# Reading a minibinder interface, one mutation at a time

The target, a transcriptional regulator from Xanthomonadaceae or possibly one domain of it: MVLTIGINMVFTIPMNPVEHAIEILGSAAALARACHQKPQAITRWRRSGRVPAHHAAAIESATGGTVSRHALRPDVFGAASDTQEVA

The starting design, an 83-residue minibinder: NNPNEPSEEEKEVVKEVVKYVEEELKDFGVEIGWDIEGFTYIILVYHKGMQIQVTLDFRGLSLEILREAGREIVRRLKEALLA

The two are predicted to dock like this:
């Protein structure tokens, strides 16, 4: 019997708002501190490109509005491309 | 024993695998994060602006096979990082 080990590898150049927030804040640890979260939560956010909606405003504020809550959770706050507001 | 969640032993072996992967890659100039989602082990490796996402579905795998998977993950990651 041959068992196939289910290993999958995906290569990307991440272009999501979570990575943008980390760049602005200087580190994933800085993002974790801004949201009062453990590092593992940041790994989850970096993988998905999204944050829990209640953290979106804190990240927007911490990035000086550069990374908006609309970019972080368009499903909750509406898509950034449909608005002229700076969050 | 909850069949919809990994056992504590499975979780501990996955953590052992994480440490092994981190140790084997420590000199490759990478940032590594990990998570477990249900029966899926997830590793994120960041290298020179690239993200490598490794996932392993470990449902139903023996602990010996989980350790073998860790060695295979390292082999594939090293191959990718040296390419």

The site has two parts. Near its N-terminus, the target has a largely hydrophobic stretch, with a strand running from I7 to T12. This strand pairs with the binder's strand 3, while the binder's helix 2 covers the target's I5, I7, M9 and F11. Next door is a polar, helical surface carrying the target's E19, Q40, T43, R44, R46 and R47, which faces the binder's strands 1 and 2.

Every structure and outcome here comes from computation, with nothing measured in the laboratory. Each step mutates the binder and compares the result with the best design so far.

## 1. R76F

What happens when R76, on the binder's helix 2, becomes phenylalanine?

Prediction: The design ranks lower. R76 lies against the target's I7 and M9, but the mutant cannot be placed reliably, so its contacts are unknown. Arginine offers a flexible hydrocarbon stem with a tip that tolerates water, and a rigid ring may be a poor substitute even beside hydrophobic residues. R76 stays.

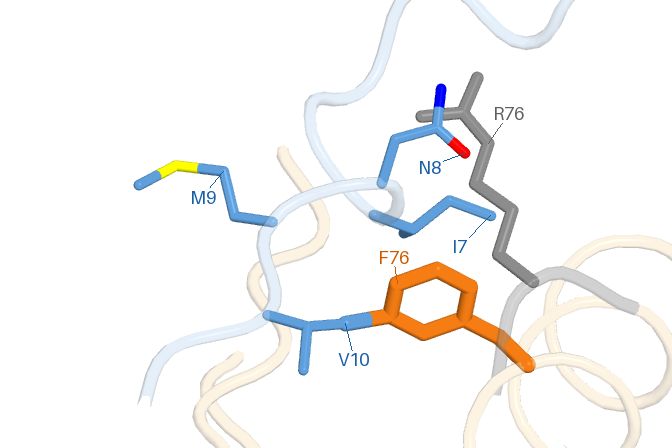
R76F near the target's I7, M9 and V10, with the old side chain in gray, the new one in orange and target residues in blue. Each close-up shows one of several predicted models, with close polar atoms joined by dashes; the text counts only contacts that most of the models share.

## 2. D35F

How does phenylalanine fare in place of D35, on the binder's strand 1?

Prediction: It ranks lower than the starting design. D35 hydrogen-bonds to the target's Q40 and forms a salt bridge with R44. With phenylalanine, no dependable complex emerges. The ring could be too bulky, or the lost polar contacts could matter, and this mutation alone cannot tell us which.

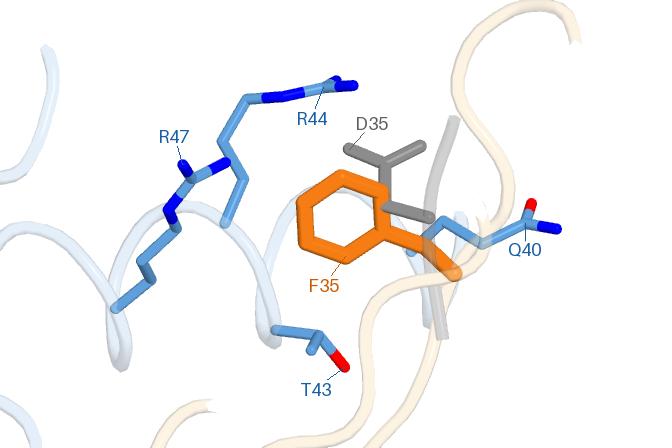
D35F beside the target's Q40, T43, R44 and R47.

## 3. I52V

What if I52, on the binder's strand 3, is shortened to valine?

Prediction: The mutant ranks lower. I52 rests against the target's F11, and with valine the binding arrangement becomes uncertain. Valine suits a strand well but has one carbon fewer, so it may leave this hydrophobic spot underfilled.

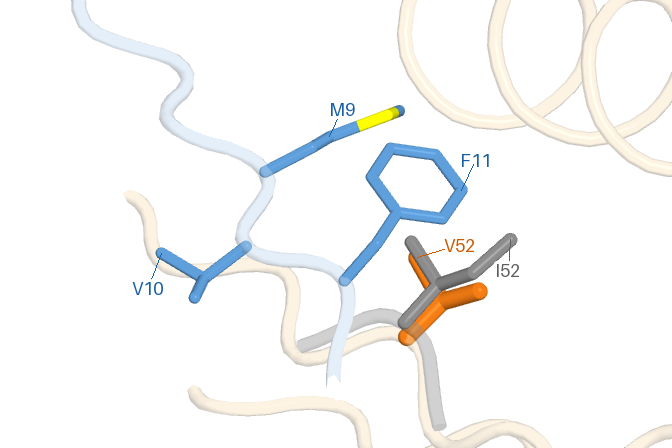
I52V next to the target's M9, V10 and F11.

## 4. I52W

And what does tryptophan do at the same position?

Prediction: I52W also ranks lower. The isoleucine contact with the target's F11 again gives way to a complex too uncertain to interpret. Since both a smaller and a larger side chain lose ground, the space probably fits isoleucine closely. The starting design remains the best design so far.

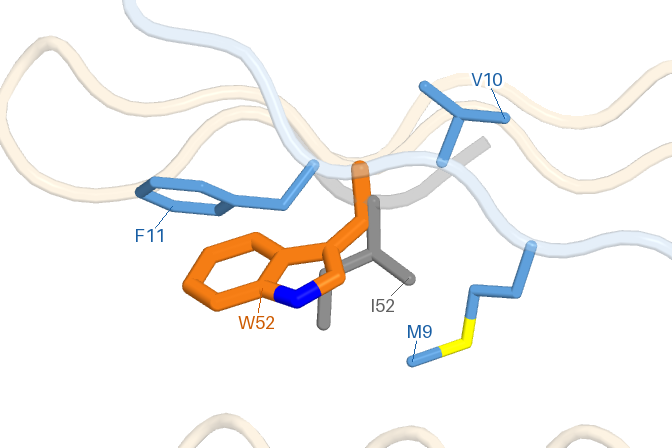
I52W next to the target's M9, V10 and F11.

## 5. D35A

Back on strand 1, what comes of changing D35 to alanine?

Prediction: This design ranks higher. Aspartate's hydrogen bond to the target's Q40 and salt bridge with R44 disappear, and alanine nestles against Q40, T43 and R44. The backbone of the binder's I36 now hydrogen-bonds to Q40 and R44, and the binder's Q53 gains a hydrogen bond to R47.

A small side chain seems to let the strand settle against the target, which would also explain the result with bulky phenylalanine. A salt bridge can be worth giving up. D35A is carried forward.

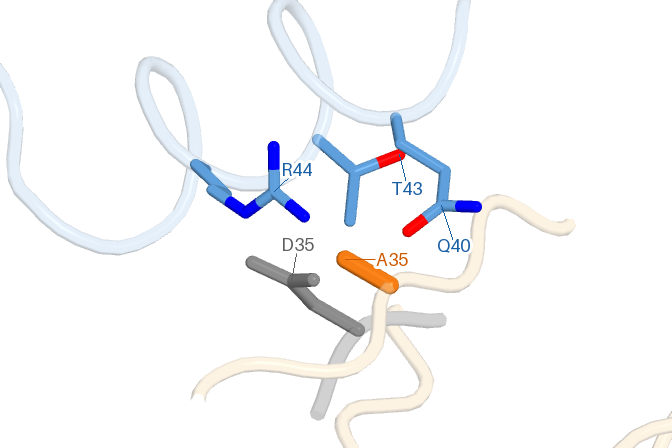
D35A among the target's Q40, T43 and R44.

## 6. Q53E

What follows when Q53, on strand 3, becomes glutamate?

Prediction: The design ranks higher. Both residues pair with the target's V10 through the backbone and lie against R47, but glutamine's hydrogen bond to R47 becomes a salt bridge. Glutamate has almost the same shape, so it probably adds charge attraction without disturbing the fit. The best design so far now carries D35A and Q53E.

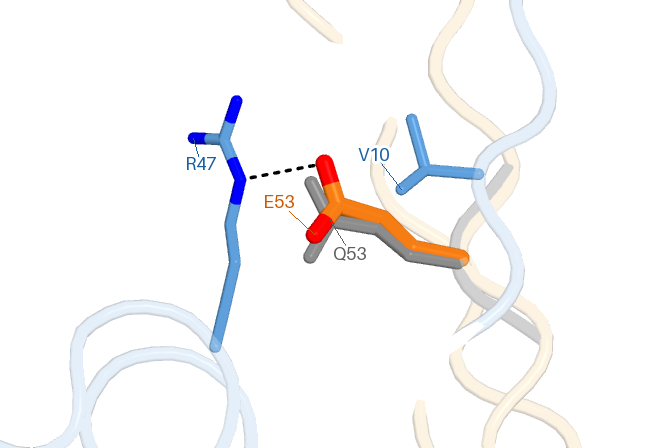
Q53E with the target's V10 and R47.

## 7. Q51S

How does the design respond to serine in place of Q51, also on strand 3?

Prediction: It ranks far lower. Serine keeps the backbone pairing with the target's T12 and the contact with P14, but loses glutamine's additional hydrogen bond to T12. The position may need a longer polar side chain, although that lost bond seems a small change for so large a drop. Q51 stays.

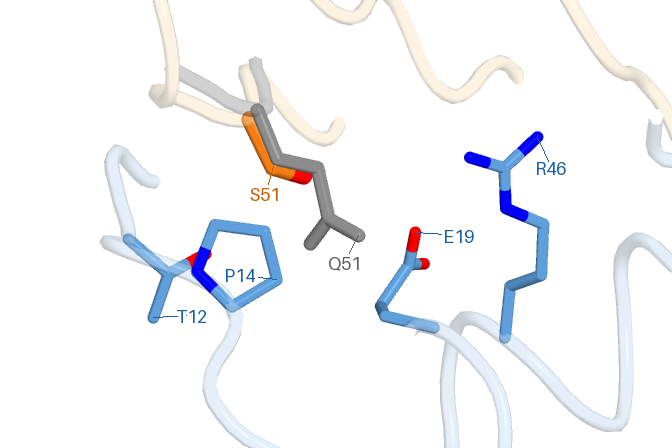
Q51S near the target's T12, P14, E19 and R46.

## 8. E31Y and A80M

What is the effect of combining E31Y on strand 1 with A80M on helix 2?

Prediction: Together they rank far lower. Beforehand, E31 forms a salt bridge with the target's R46, and A80 touches F11. Afterwards, the binder has no trustworthy placement. Tyrosine removes a complementary charge and methionine may crowd F11, but their effects cannot be separated. Neither is kept.

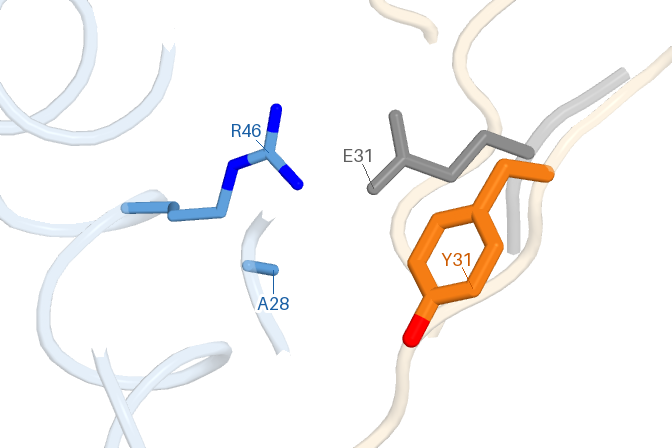
E31Y near the target's A28 and R46, with the variant laid onto the earlier design's pose.

## 9. E37N and T55N

What if E37 on strand 1 and T55 on strand 3 both become asparagine?

Prediction: The double mutant ranks far lower. E37 makes a salt bridge with the target's R47, and T55 pairs with N8 through the backbone. The mutant's contacts cannot be read with any certainty. It loses both a negative charge and a branched, strand-favoring residue, and either loss could matter.

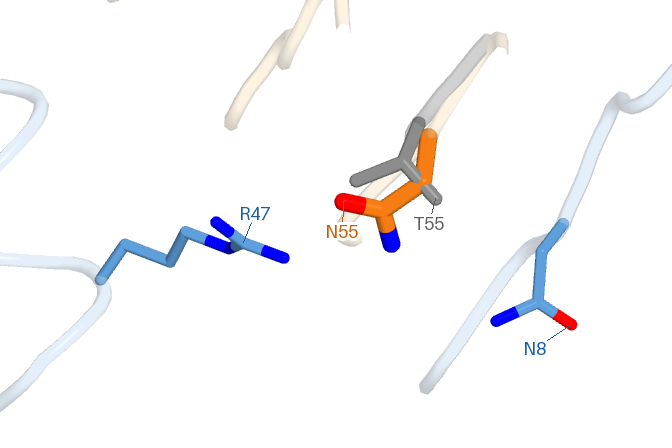
T55N near the target's N8 and R47, with the variant superimposed on the earlier design's pose.

## 10. L61Q

How does glutamine compare with L61, in a loop of the binder?

Prediction: The two rank about the same. Leucine has no lasting contact with the target, and glutamine only grazes T4 and I5. Elsewhere, the binder's R76 gains a hydrogen bond to the backbone of the target's I7, while the binder's D57 loses its backbone pairing with G6. These shifts may offset each other at the edge of the site. L61Q is not adopted.

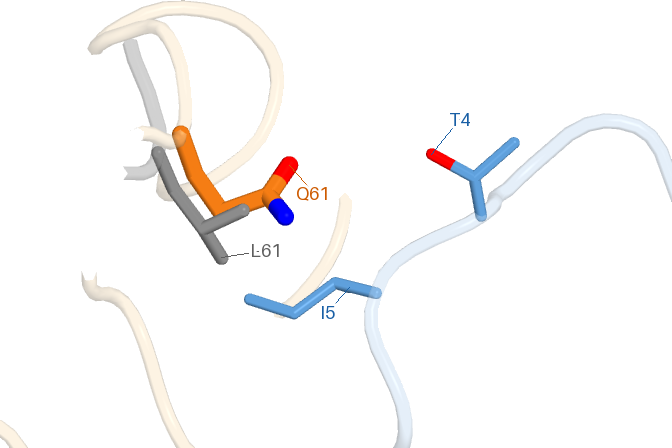
L61Q beside the target's T4 and I5.

## 11. Q51S and R76L

What happens when Q51S is accompanied by R76L on helix 2?

Prediction: This pair ranks far lower. Serine again lacks the additional hydrogen bond to the target's T12, and leucine only brushes I7 and M9, where arginine makes fuller contact. The binder's I52 gains contact with M9, but D57 loses its pairing with G6. Q51S alone already causes a large drop, so the cost of R76L is unclear.

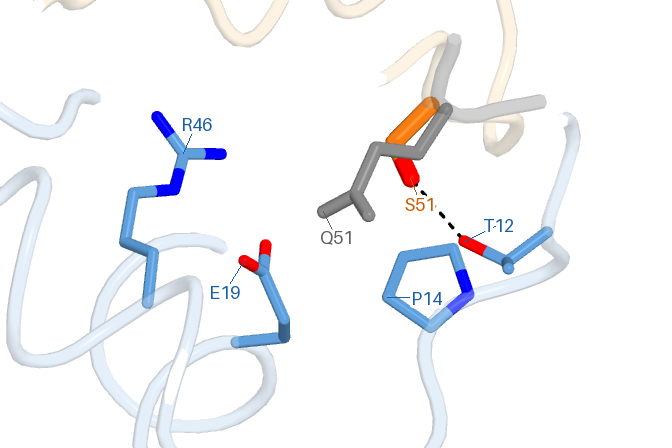
Q51S, from the double mutant, near the target's T12, P14, E19 and R46.

## 12. E37L

What does leucine do in place of E37, with no other mutation?

Prediction: E37L ranks far lower. Leucine cannot reproduce glutamate's salt bridge with the target's R47, and no convincing complex is found. This time the effect belongs to position 37 alone, suggesting that an acidic side chain suits this arginine-rich surface better than a hydrophobic one.

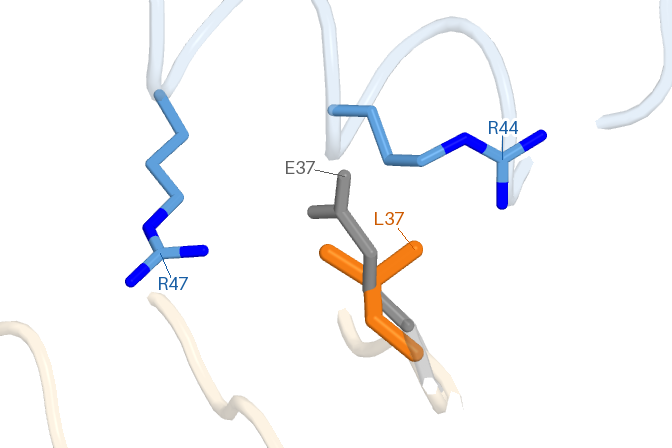
E37L facing the target's R44 and R47.

## 13. L44W

How does the binder fare when its L44, on strand 2, becomes tryptophan?

Prediction: It ranks far lower. Leucine sits against the target's T43, R46 and R47, where it can meet the hydrocarbon portions of their side chains. The tryptophan variant has no well-defined position on the target, plausibly because its large ring does not fit among them.

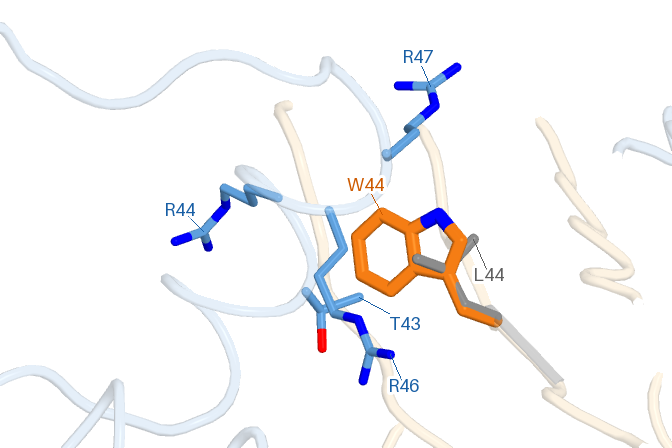
L44W among the target's T43, R44, R46 and R47, with the variant laid onto the earlier design's pose.

## 14. Y46H

What changes when the binder's Y46, on strand 2, becomes histidine?

Prediction: The ranking is essentially unchanged. Like tyrosine, histidine hydrogen-bonds to the target's E19 and R46 and leans on R46, so either polar ring appears to serve. The binder's E31 gains a hydrogen bond to the backbone of the target's A28, while M50 loses contact with F11 and Q51 loses its additional hydrogen bond to T12. That last loss suggests the bond alone does not explain step 7. Tyrosine is retained.

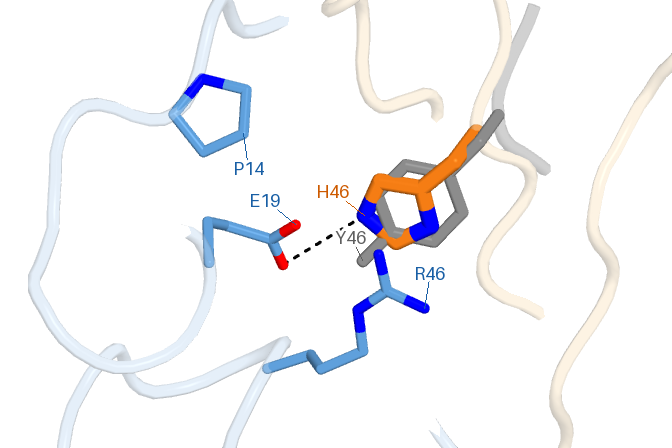
Y46H with the target's P14, E19 and R46.

## 15. L44E

What about glutamate in place of the binder's L44?

Prediction: The design ranks far lower. Leucine's contacts with the target's T43, R46 and R47 give way to an unresolved complex, even though the arginines might seem to invite an acid. Taken with L44W, this suggests a snug spot for a medium-sized hydrophobic residue, where burying a charge is costly.

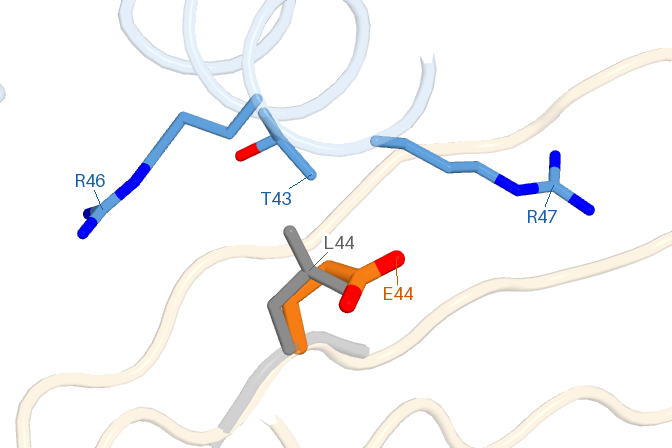
L44E among the target's T43, R46 and R47.

## 16. T55H

What results from changing T55, on strand 3, to histidine?

Prediction: T55H ranks far lower. Threonine pairs with the target's N8 through the backbone, whereas the mutant cannot be positioned with confidence. Histidine has the same backbone atoms, so that contact does not explain the result. Threonine's compact, branched side chain may help hold the strand in shape.

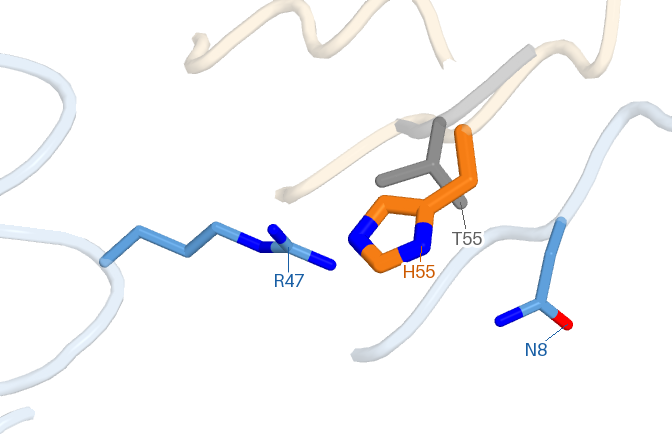
T55H near the target's N8 and R47, with the variant superimposed on the earlier design's pose.

## 17. E37Q and T55N

How does E37Q fare alongside T55N?

Prediction: The combination ranks far lower. At position 37, the salt bridge with the target's R47 becomes a neutral hydrogen bond. N55 keeps the backbone pairing with N8 and adds a hydrogen bond to R47, while the binder's L56 gains contact with I5. These additions apparently fail to make up for losing the charge, the threonine or both. The best design so far is still that of step 6.

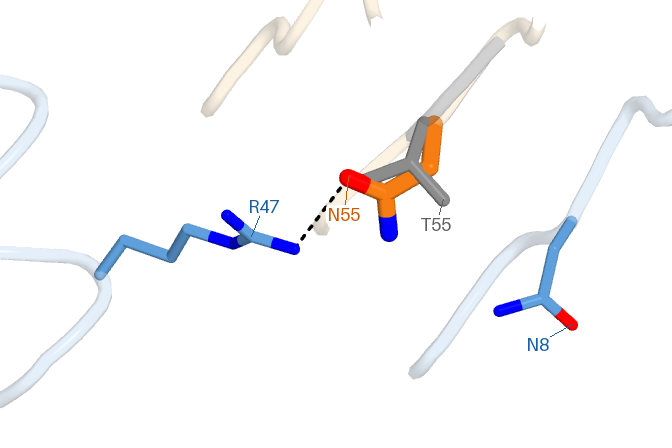
T55N, from the variant that also carries E37Q, with the target's N8 and R47.

## 18. Q51R and L61M

What happens with Q51R on strand 3 and L61M in the loop?

Prediction: The pair ranks higher. Arginine keeps glutamine's contacts with the target's T12 and P14 and adds a hydrogen bond to the backbone of R46. M61 lightly touches I5, whereas leucine makes no steady contact. Elsewhere, the binder's Y46 gains contact with P14, I52 meets M9, M50 trades F11 for I13, and I65 loses contact with I5.

Arginine's reach may help link the two parts of the site, but neither mutation is tested alone, so the credit belongs to the pair. Both are carried forward.

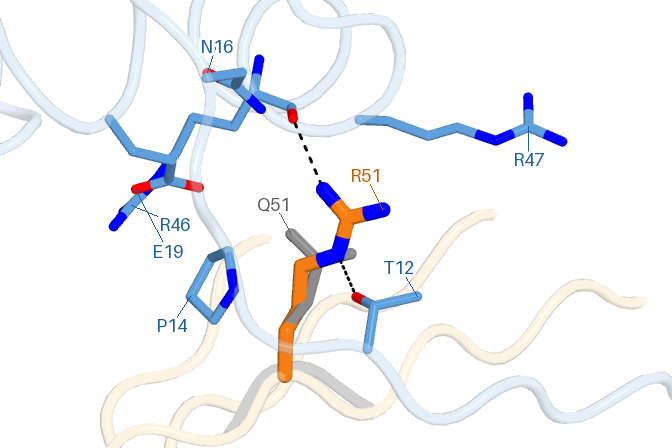
Q51R with the target's T12, P14, N16, E19, R46 and R47.

## The final design

The best design overall carries D35A, Q51R, Q53E and L61M: NNPNEPSEEEKEVVKEVVKYVEEELKDFGVEIGWAIEGFTYIILVYHKGMRIEVTLDFRGMSLEILREAGREIVRRLKEALLA

It ranks far higher than the starting design, and its interface is predicted with confidence.

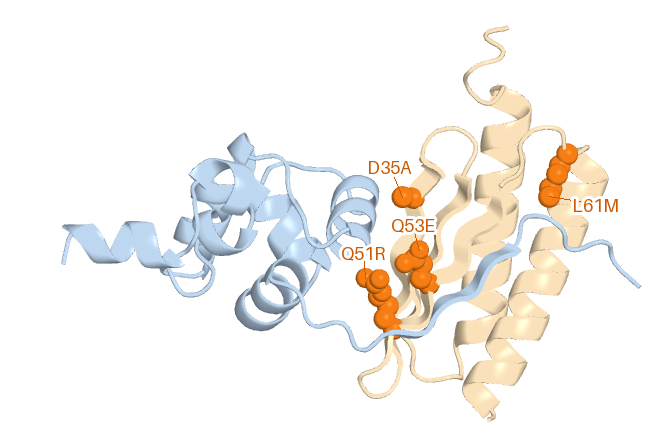
The whole final complex, with the target in pale blue, the binder in pale orange and the side chains that differ from the start as orange spheres.

## What this target wants from a binder

The predictions favor a binder that pairs with the target's strand, through the backbones of binder positions 51, 53, 55 and 57, and covers its hydrophobic side chains. The binder's I52, V54, I73, L77 and A80 supply that cover over I7, M9 and F11, helped by R76. Isoleucine is preferred at 52, threonine at 55, and arginine over phenylalanine at 76. Position 51 appears to need a long polar side chain, with arginine favored in combination with M61.

Against the target's helices, the predictions favor a small residue at binder position 35, leucine at 44 and a hydrogen-bonding ring at 46. Glutamate at 53 complements the target's R47, and E31 pairs with R46. Glutamate also looks worth keeping at 37, although its salt bridge is not among the final design's contacts.

The changes to avoid are bulky rings at 35, 44, 52 and 55, shorter side chains at 51 and 52, leucine at 37 and an acid at 44. Even on this arginine-rich surface, the predicted value of a negative charge depends on exactly where it sits.